# A minibinder for the Burkholderiales cupin type-2 domain-containing protein

Target sequence: MNVTRSHEGQTVQVLGDRVTIKLPSDQSTHGLSIVTVHVPPGSGTPCVTHAQEEEVYFVLEGELLMHTPTERHHLQAGDMVHLPPLTPHGYRNPGEQPACFLAWTVGGPMDRFFVKMAESVHELPRDLDRMQAVMAEHGVECVS

Starting binder: DAERAARLRKLAKRKFYRYIDRLKEEKGGDYEFTDYEYLKAFFPYMKKFYRRVRDRGLSDDDLDDDD

Modelled complex:
Amino acid sequence: MNVTRSHEGQTVQVLGDRVTIKLPSDQSTHGLSIVTVHVPPGSGTPCVTHAQEEEVYFVLEGELLMHTPTERHHLQAGDMVHLPPLTPHGYRNPGEQPACFLAWTVGGPMDRFFVKMAESVHELPRDLDRMQAVMAEHGVECVS
Amino acid sequence: DAERAARLRKLAKRKFYRYIDRLKEEKGGDYEFTDYEYLKAFFPYMKKFYRRVRDRGLSDDDLDDDD
């Protein structure tokens, strides 16, 4: 039994968001990874797909807008979204307070993607070419 | 292949810089893009660039774009 406390876990900065790794994929027999994502007001991602990964986001605090080109879903604390592989998705904090969600992933090491993003991408637009390379390496594609 | 991919990524970034510079000038030159705004602008730009290069190859403007 391995306990990770609320203040524990490797924490990295992925662009505007703070990502804390609660369960690294290489410490899980079946490659499960679990992170928390702290999203300041107005921060978020555009719409992407993951080639192999199945994800679940569970909102812990605040509000989270999930979006695709055709859908928008406002989530509050306690709400969840399930993201099968190749499901288009983006998120944004539309509120004025910090948001936080739990993300867990199987089928690929998304925790390693976040670490590599944090290591390679420090400033936009300067590091956009590095960001593209990391996305390509991890099967993360922008949605047309 | 890997070397070509890296060169194309850098070229896409350089052209995006010029696009963003023009947008900043149109907005008065002091507009500050957030990371989210950069990503939202860049992904469609990148996709259009790669499709054009795939379908038509590098243009003269692409070949002159060193900075």

All structures and binding outcomes here are computed predictions, with nothing measured.

## Helix 2 and the acidic tail

In round 1, introducing p.Tyr38Leu into the binder sharply lowers its predicted affinity. Tyr38, in helix 2, lies against the target's loop residues Leu124 and Pro125, and with leucine there the binder has no reliable pose. The smaller side chain may cover this nonpolar patch less well in the starting sequence.

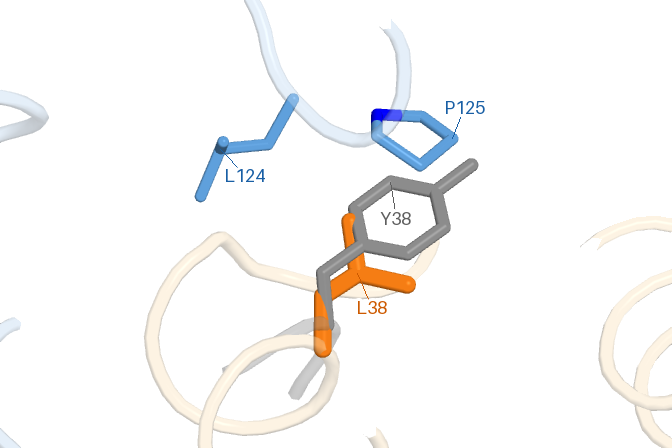
The binder's p.Tyr38Leu beside target Leu124 and Pro125, with the old side chain gray, the new one orange and target residues blue. Throughout, dashed lines are the polar contacts of just the one model drawn; the text goes by what most predictions agree on, which may be fewer bonds.

Round 2 sets p.Asp62Glu against the parent, still the starting design: predicted binding is far weaker. Asp62 sits in the binder's acidic tail without a lasting target contact, and glutamate keeps its charge. The contacts do not explain why the pose becomes uncertain.

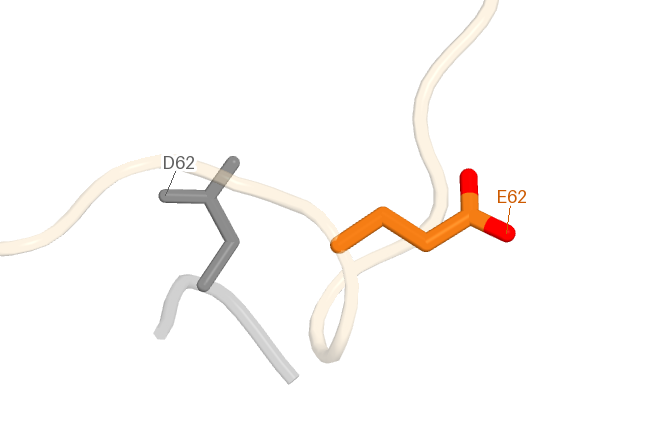
The p.Asp62Glu variant laid onto the earlier pose, with no target residue close enough to draw.

With p.Lys10Ser, p.Tyr38Ser and p.Lys47Thr installed in round 3, the design is expected to be a much poorer binder. In the parent, Lys10 of helix 1 grazes the target's Asp129, and Lys47 of helix 2 grazes its Val143 and Ser144. The variant has no dependable pose. Serine offers little to the patch that Tyr38 covers, but the blame cannot be assigned to one edit.

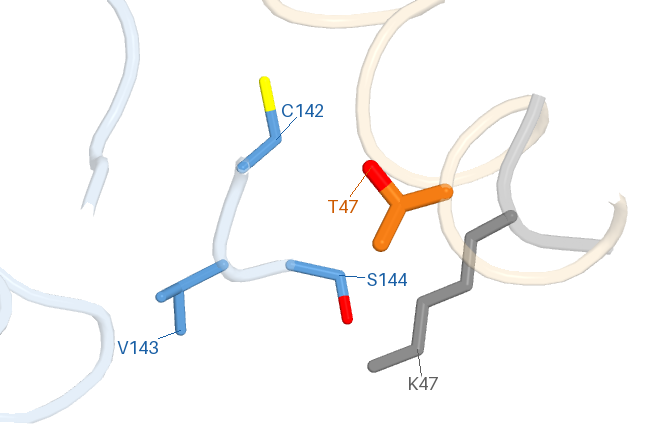
The binder's p.Lys47Thr near target Cys142, Val143 and Ser144.

Against the parent, p.Tyr38Arg in round 4 likely loses on binding by a wide margin. A flexible, charged side chain replaces the ring, and the model cannot place the binder confidently. Arginine is plausibly a poor partner for the target's nonpolar Leu124 and Pro125.

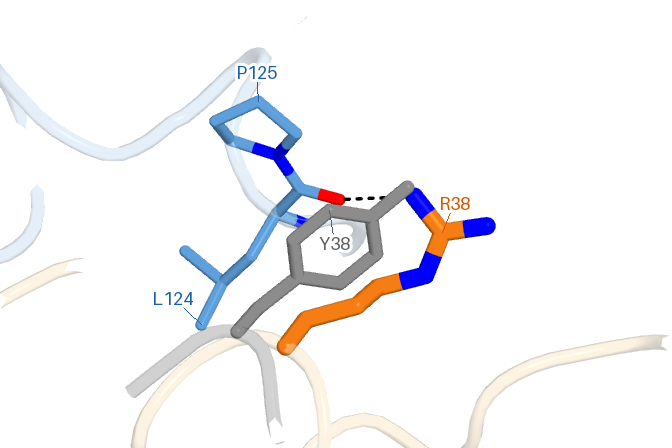
The binder's p.Tyr38Arg beside target Leu124 and Pro125.

In round 5, the binder with p.Lys10Arg, p.Asp35Glu and p.Tyr50Phe is predicted to hold the target far less tightly than the parent does. The first two edits keep their charges but lengthen side chains next to the target's Asp129 and Leu124, respectively. The third removes the hydroxyl from Tyr50, which hydrogen-bonds to the target's Gln132. No convincing pose emerges, and the effects cannot be separated.

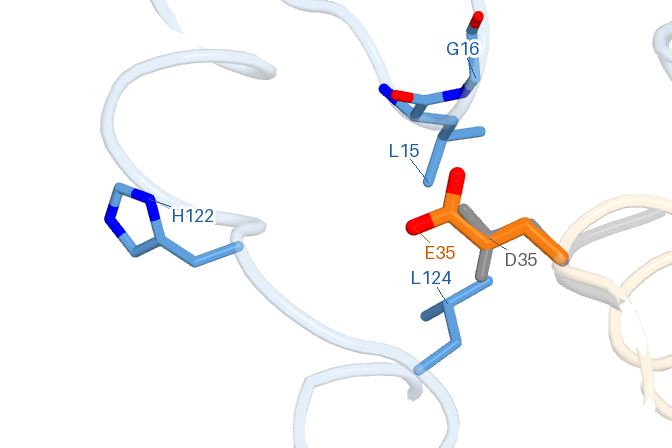
The binder's p.Asp35Glu among target Leu15, Gly16, His122 and Leu124.

Round 6 concerns p.Tyr38Leu, p.Tyr45Phe and p.Arg52Glu, all in helix 2. Together they help predicted binding, and this design becomes the parent. Leu38 keeps the contact with the target's Leu124 but gives up Pro125, while positions 45 and 52 stay out of steady contact. Nearby, the binder's Met46 gains the target's Cys142, and its Phe43 loses Met131.

Since p.Tyr38Leu alone fares badly, its effect evidently depends on one or both companions. These might act through helix packing or overall charge, but the contacts do not show how.

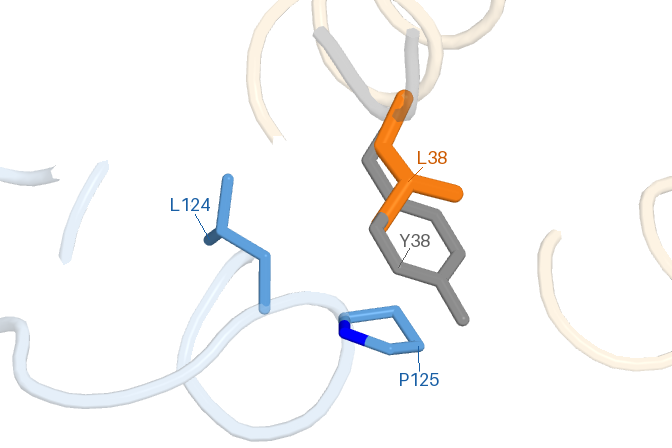
The binder's p.Tyr38Leu next to target Leu124 and Pro125.

## Helix 1 and the aromatic face of helix 2

In round 7, introducing p.Lys13Glu, p.Tyr17Asp and p.Lys47Pro greatly reduces predicted affinity. The parent's Lys13 forms a salt bridge with the target's Asp129 and hydrogen-bonds to the backbone of Arg126. Its Tyr17 bonds to that backbone too and rests on Pro125, while its Lys47 touches Cys142. The variant has no trustworthy pose. Any edit could contribute: glutamate faces a like charge, aspartate offers little nonpolar surface, and proline can disrupt a helix.

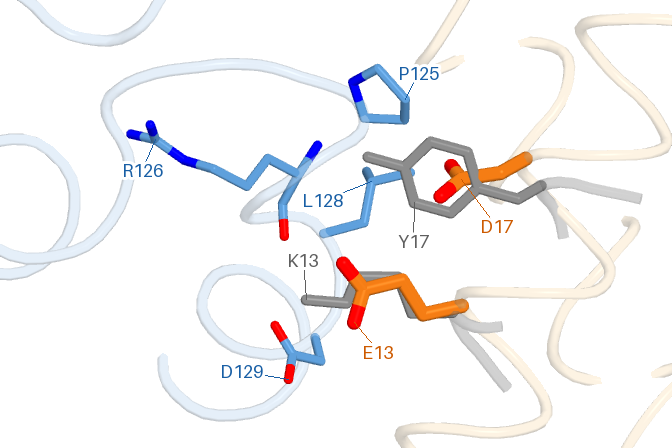
The binder's p.Lys13Glu and p.Tyr17Asp near target Pro125, Arg126, Leu128 and Asp129.

Round 8 compares p.Phe43His with the parent: much weaker in the prediction. Phe43, in helix 2, nestles among the target's Pro46, Val48, Met135 and Cys142. With histidine, the binding position becomes uncertain. This greasy site probably offers a smaller, polar ring little compensation for leaving water.

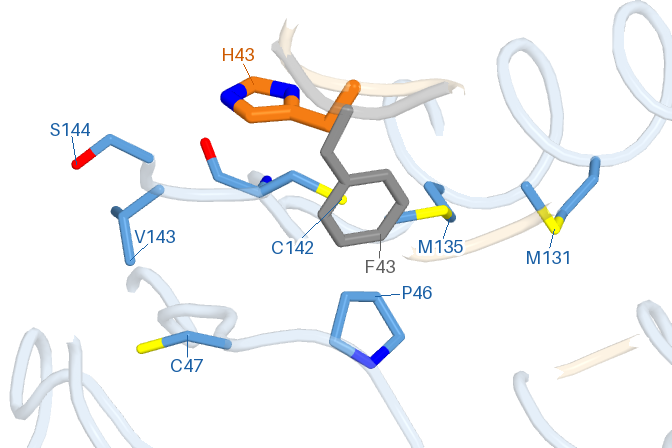
The binder's p.Phe43His near target Pro46, Cys47, Met131, Met135 and Cys142.

With p.Tyr17Ile installed in round 9, the design is expected to be a superior binder, and it becomes the parent. Ile17 stays against the target's Pro125 but loses the tyrosine's packing and backbone hydrogen bond with Arg126. The binder's neighboring Phe16 also leaves Pro125. The hydrogen bond therefore appears dispensable. A compact hydrocarbon side chain may fit the proline better, though the lost contacts do not themselves explain the gain.

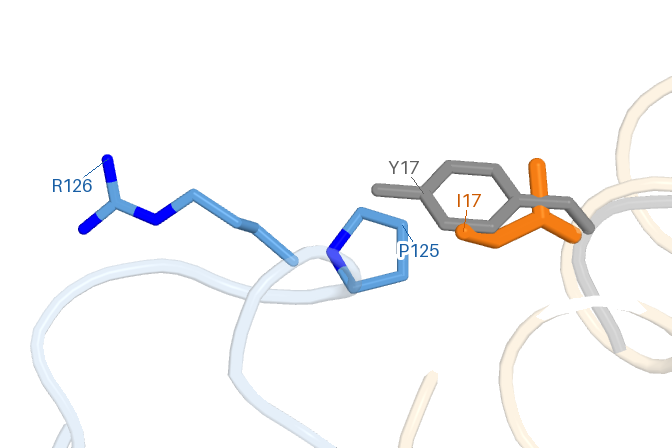
The binder's p.Tyr17Ile beside target Pro125 and Arg126.

Against this parent, round 10's p.Arg9Val, p.Phe16Leu and p.Phe42Glu likely lose heavily on binding. All three original residues meet a target helix: Arg9 lies along Asp129, Gln132 and Ala133, Phe16 on Leu128, and Phe42 across Leu128, Met131 and Gln132. The variant cannot be placed reliably. A charge at the largely nonpolar Phe42 site looks costly, but shortening the other two side chains may matter as well.

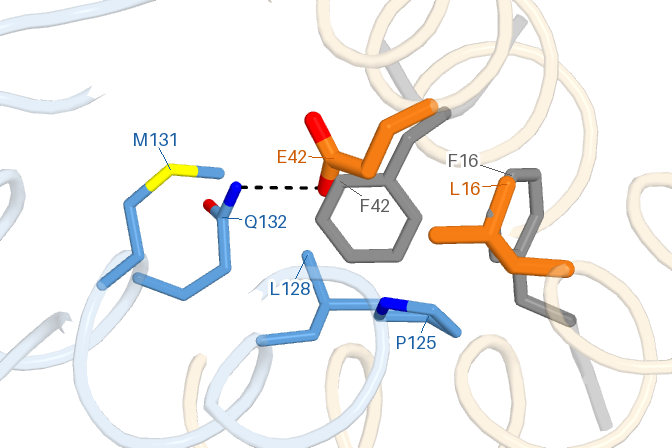
The binder's p.Phe42Glu and p.Phe16Leu near target Pro125, Leu128, Met131 and Gln132.

In round 11, the binder with p.Arg9Tyr is predicted to bind far less avidly than the parent. Tyr9 hydrogen-bonds to the target's Gln132 and the backbone of Asp129, but no longer reaches Ala133. The binder's Phe43 gains Met131 and Gln132, while its Lys10 loses packing against Asp129 and its Lys13 against Leu128 and Asp129. The ring may shift helix 1 out of its seat, and it also removes a positive charge near the target's aspartate.

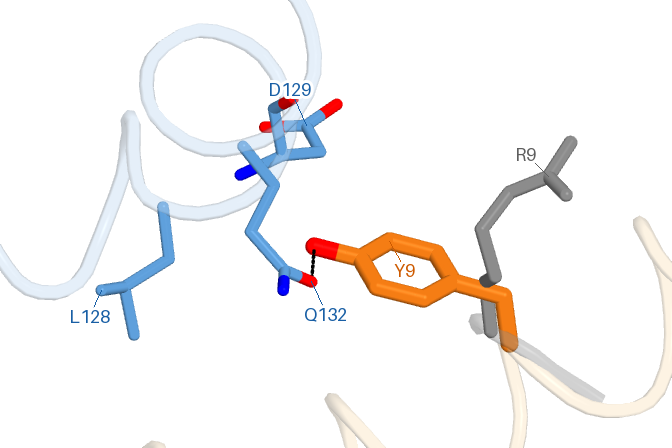
The binder's p.Arg9Tyr near target Leu128, Asp129 and Gln132, with the old binder laid onto the new pose.

## Chain ends and the interface rim

Round 12 concerns p.Asp1Ser. It makes little difference to predicted binding, so the parent stays. Neither residue at the binder's N-terminus has a steady target contact, which fits the small effect of removing this charge.

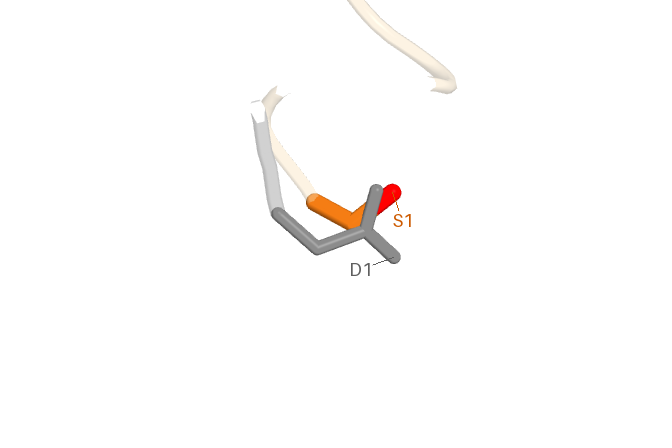
The binder's p.Asp1Ser, with no target residue near enough to draw.

In round 13, introducing p.Leu11Ala, p.Lys40Glu and p.Tyr50Lys leaves predicted affinity about the same, and the edits are not kept. Position 11 stays clear of the target, Glu40 settles on the target's Pro46, which Lys40 only brushes, and Lys50 loses the tyrosine's hydrogen bond to Gln132. The binder's Tyr36 gains a hydrogen bond to the target's His67, while its Arg9, Lys13 and Met46 each give up some contact. Gains and losses may cancel, and the Tyr50 bond seems inessential in this combination.

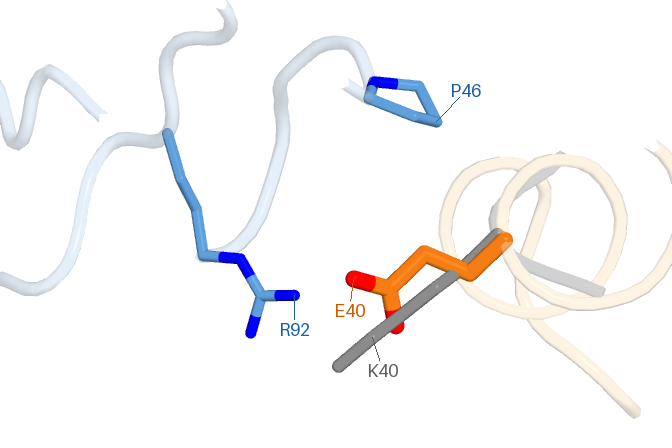
The binder's p.Lys40Glu near target Pro46 and Arg92.

Round 14 weighs p.Phe16Ile, p.Pro44Phe and p.Lys47Pro against the parent: far weaker, as modelled. Ile16 still meets the target's Leu128, and Phe44, like the proline before it, only skims Ser144. Pro47 retains just a glancing touch of the Cys142 that Lys47 rests on. Helix 2 gains contacts with the target's Leu15, Cys47 and Cys142, but the binder's Arg9, Lys10 and Lys13 all lose some. Relocating a proline may reshape helix 2 and tilt the binder, although no edit is isolated.

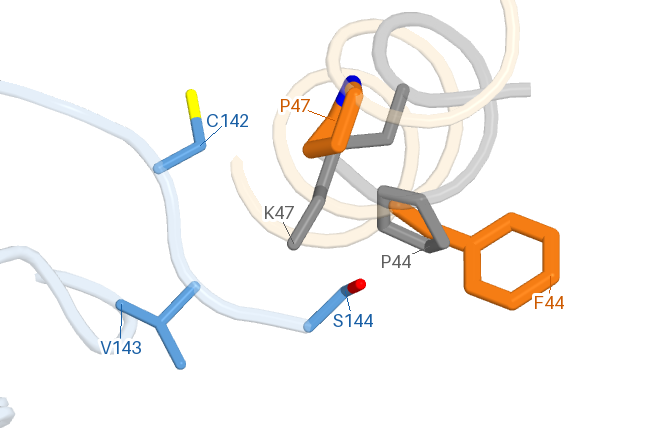
The binder's p.Lys47Pro and p.Pro44Phe near target Cys142, Val143 and Ser144.

With p.Ser59Thr installed in round 15, the design is expected to be a roughly equivalent binder, and the parent is retained. The added methyl group sits in the binder's tail, where neither side chain steadily touches the target.

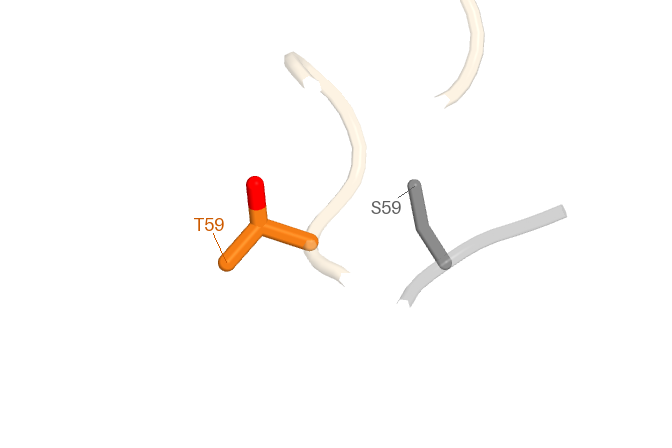
The binder's p.Ser59Thr, with the old binder laid onto the new pose and no target residue close enough to draw.

## Along the target's Leu124–Gln132 stretch

Against the parent, p.Leu38Phe in round 16 likely loses on binding by a large margin. Phe38 reaches beyond the target's Leu124 to Pro125 and Leu128, and the binder's Asp35 and Phe43 pick up Leu15 and Met131, respectively. However, the binder's Arg9 loses Asp129 and Gln132. Better local coverage may come at the expense of helix 1's fit. Tyrosine outperforms leucine here in the starting sequence, so the preferred size seems to depend on context.

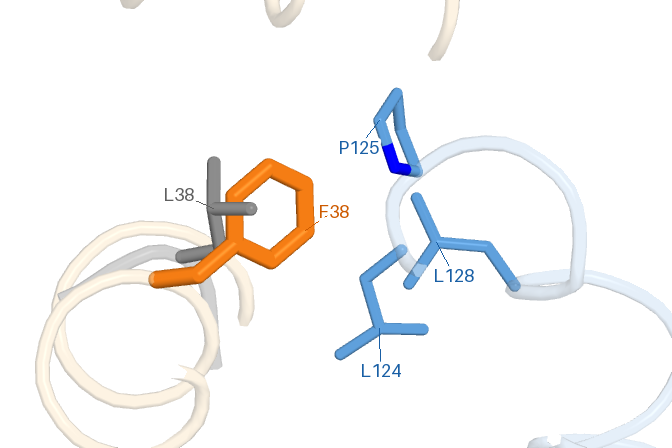
The binder's p.Leu38Phe beside target Leu124, Pro125 and Leu128.

In round 17, the binder with p.Arg9Tyr, p.Lys40Glu and p.Asp62Glu is predicted to bind much less tightly than the parent. Tyr9 again meets the target's Asp129 and hydrogen-bonds to Gln132, Glu40 brushes Pro46 and Cys47, and Glu62 makes no lasting contact. The binder's Phe43 gains Met131, but its Lys10 loses Asp129 and its Lys13 loses packing on Arg126 and Leu128. The resemblance to round 11 suggests that p.Arg9Tyr could account for the drop, though p.Asp62Glu also fares badly alone in the starting design.

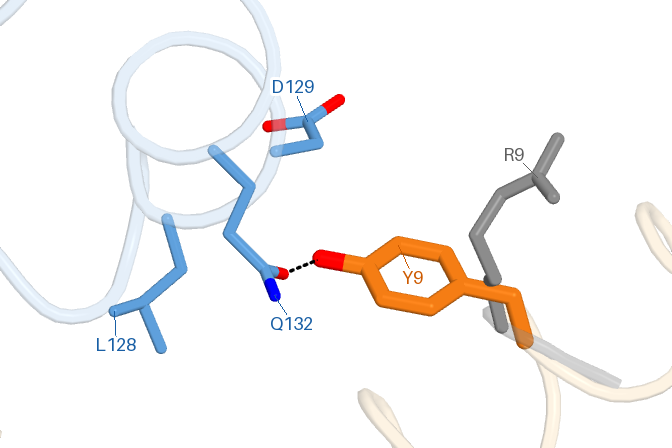
The binder's p.Arg9Tyr beside target Leu128, Asp129 and Gln132, with the old binder laid onto the new pose.

## What the target favors

The best design is the one from round 9, carrying p.Tyr17Ile, p.Tyr38Leu, p.Tyr45Phe and p.Arg52Glu. Its interface is confidently modelled, and its predicted binding is far better than that of the start.

Final binder: DAERAARLRKLAKRKFIRYIDRLKEEKGGDYEFTDYELLKAFFPFMKKFYREVRDRGLSDDDLDDDD

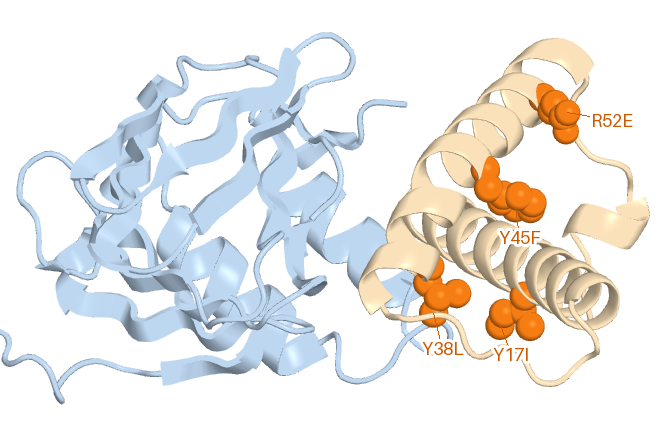
The final complex, with the target pale blue, the binder pale orange and side chains that differ from the start as orange spheres.

The predictions favor a nonpolar face on helix 2. The binder's Phe43 sits among the target's Pro46, Val48, Met135 and Cys142, and its Phe42 covers Leu128 and Met131. Its Tyr36, Leu39 and Met46 extend that face, though none is varied. Position 38 suits a largely nonpolar side chain against the target's Leu124, with leucine favored only alongside the edits at 45 and 52.

On helix 1, the predictions favor long, positive side chains around the target's Asp129, notably Arg9 and the salt-bridging Lys13. Hydrophobic Phe16 and Ile17 meet the target's Leu128 and Pro125, respectively.

They disfavor histidine at 43, arginine at 38, phenylalanine at 38 in the improved design, and tyrosine at 9. Acids at 13, 17 or 42 and proline at 47 are also suspect, though seen only in combinations. Edits away from the interface are not automatically harmless, and extra contacts are best avoided when they loosen helix 1's modelled hold on the target.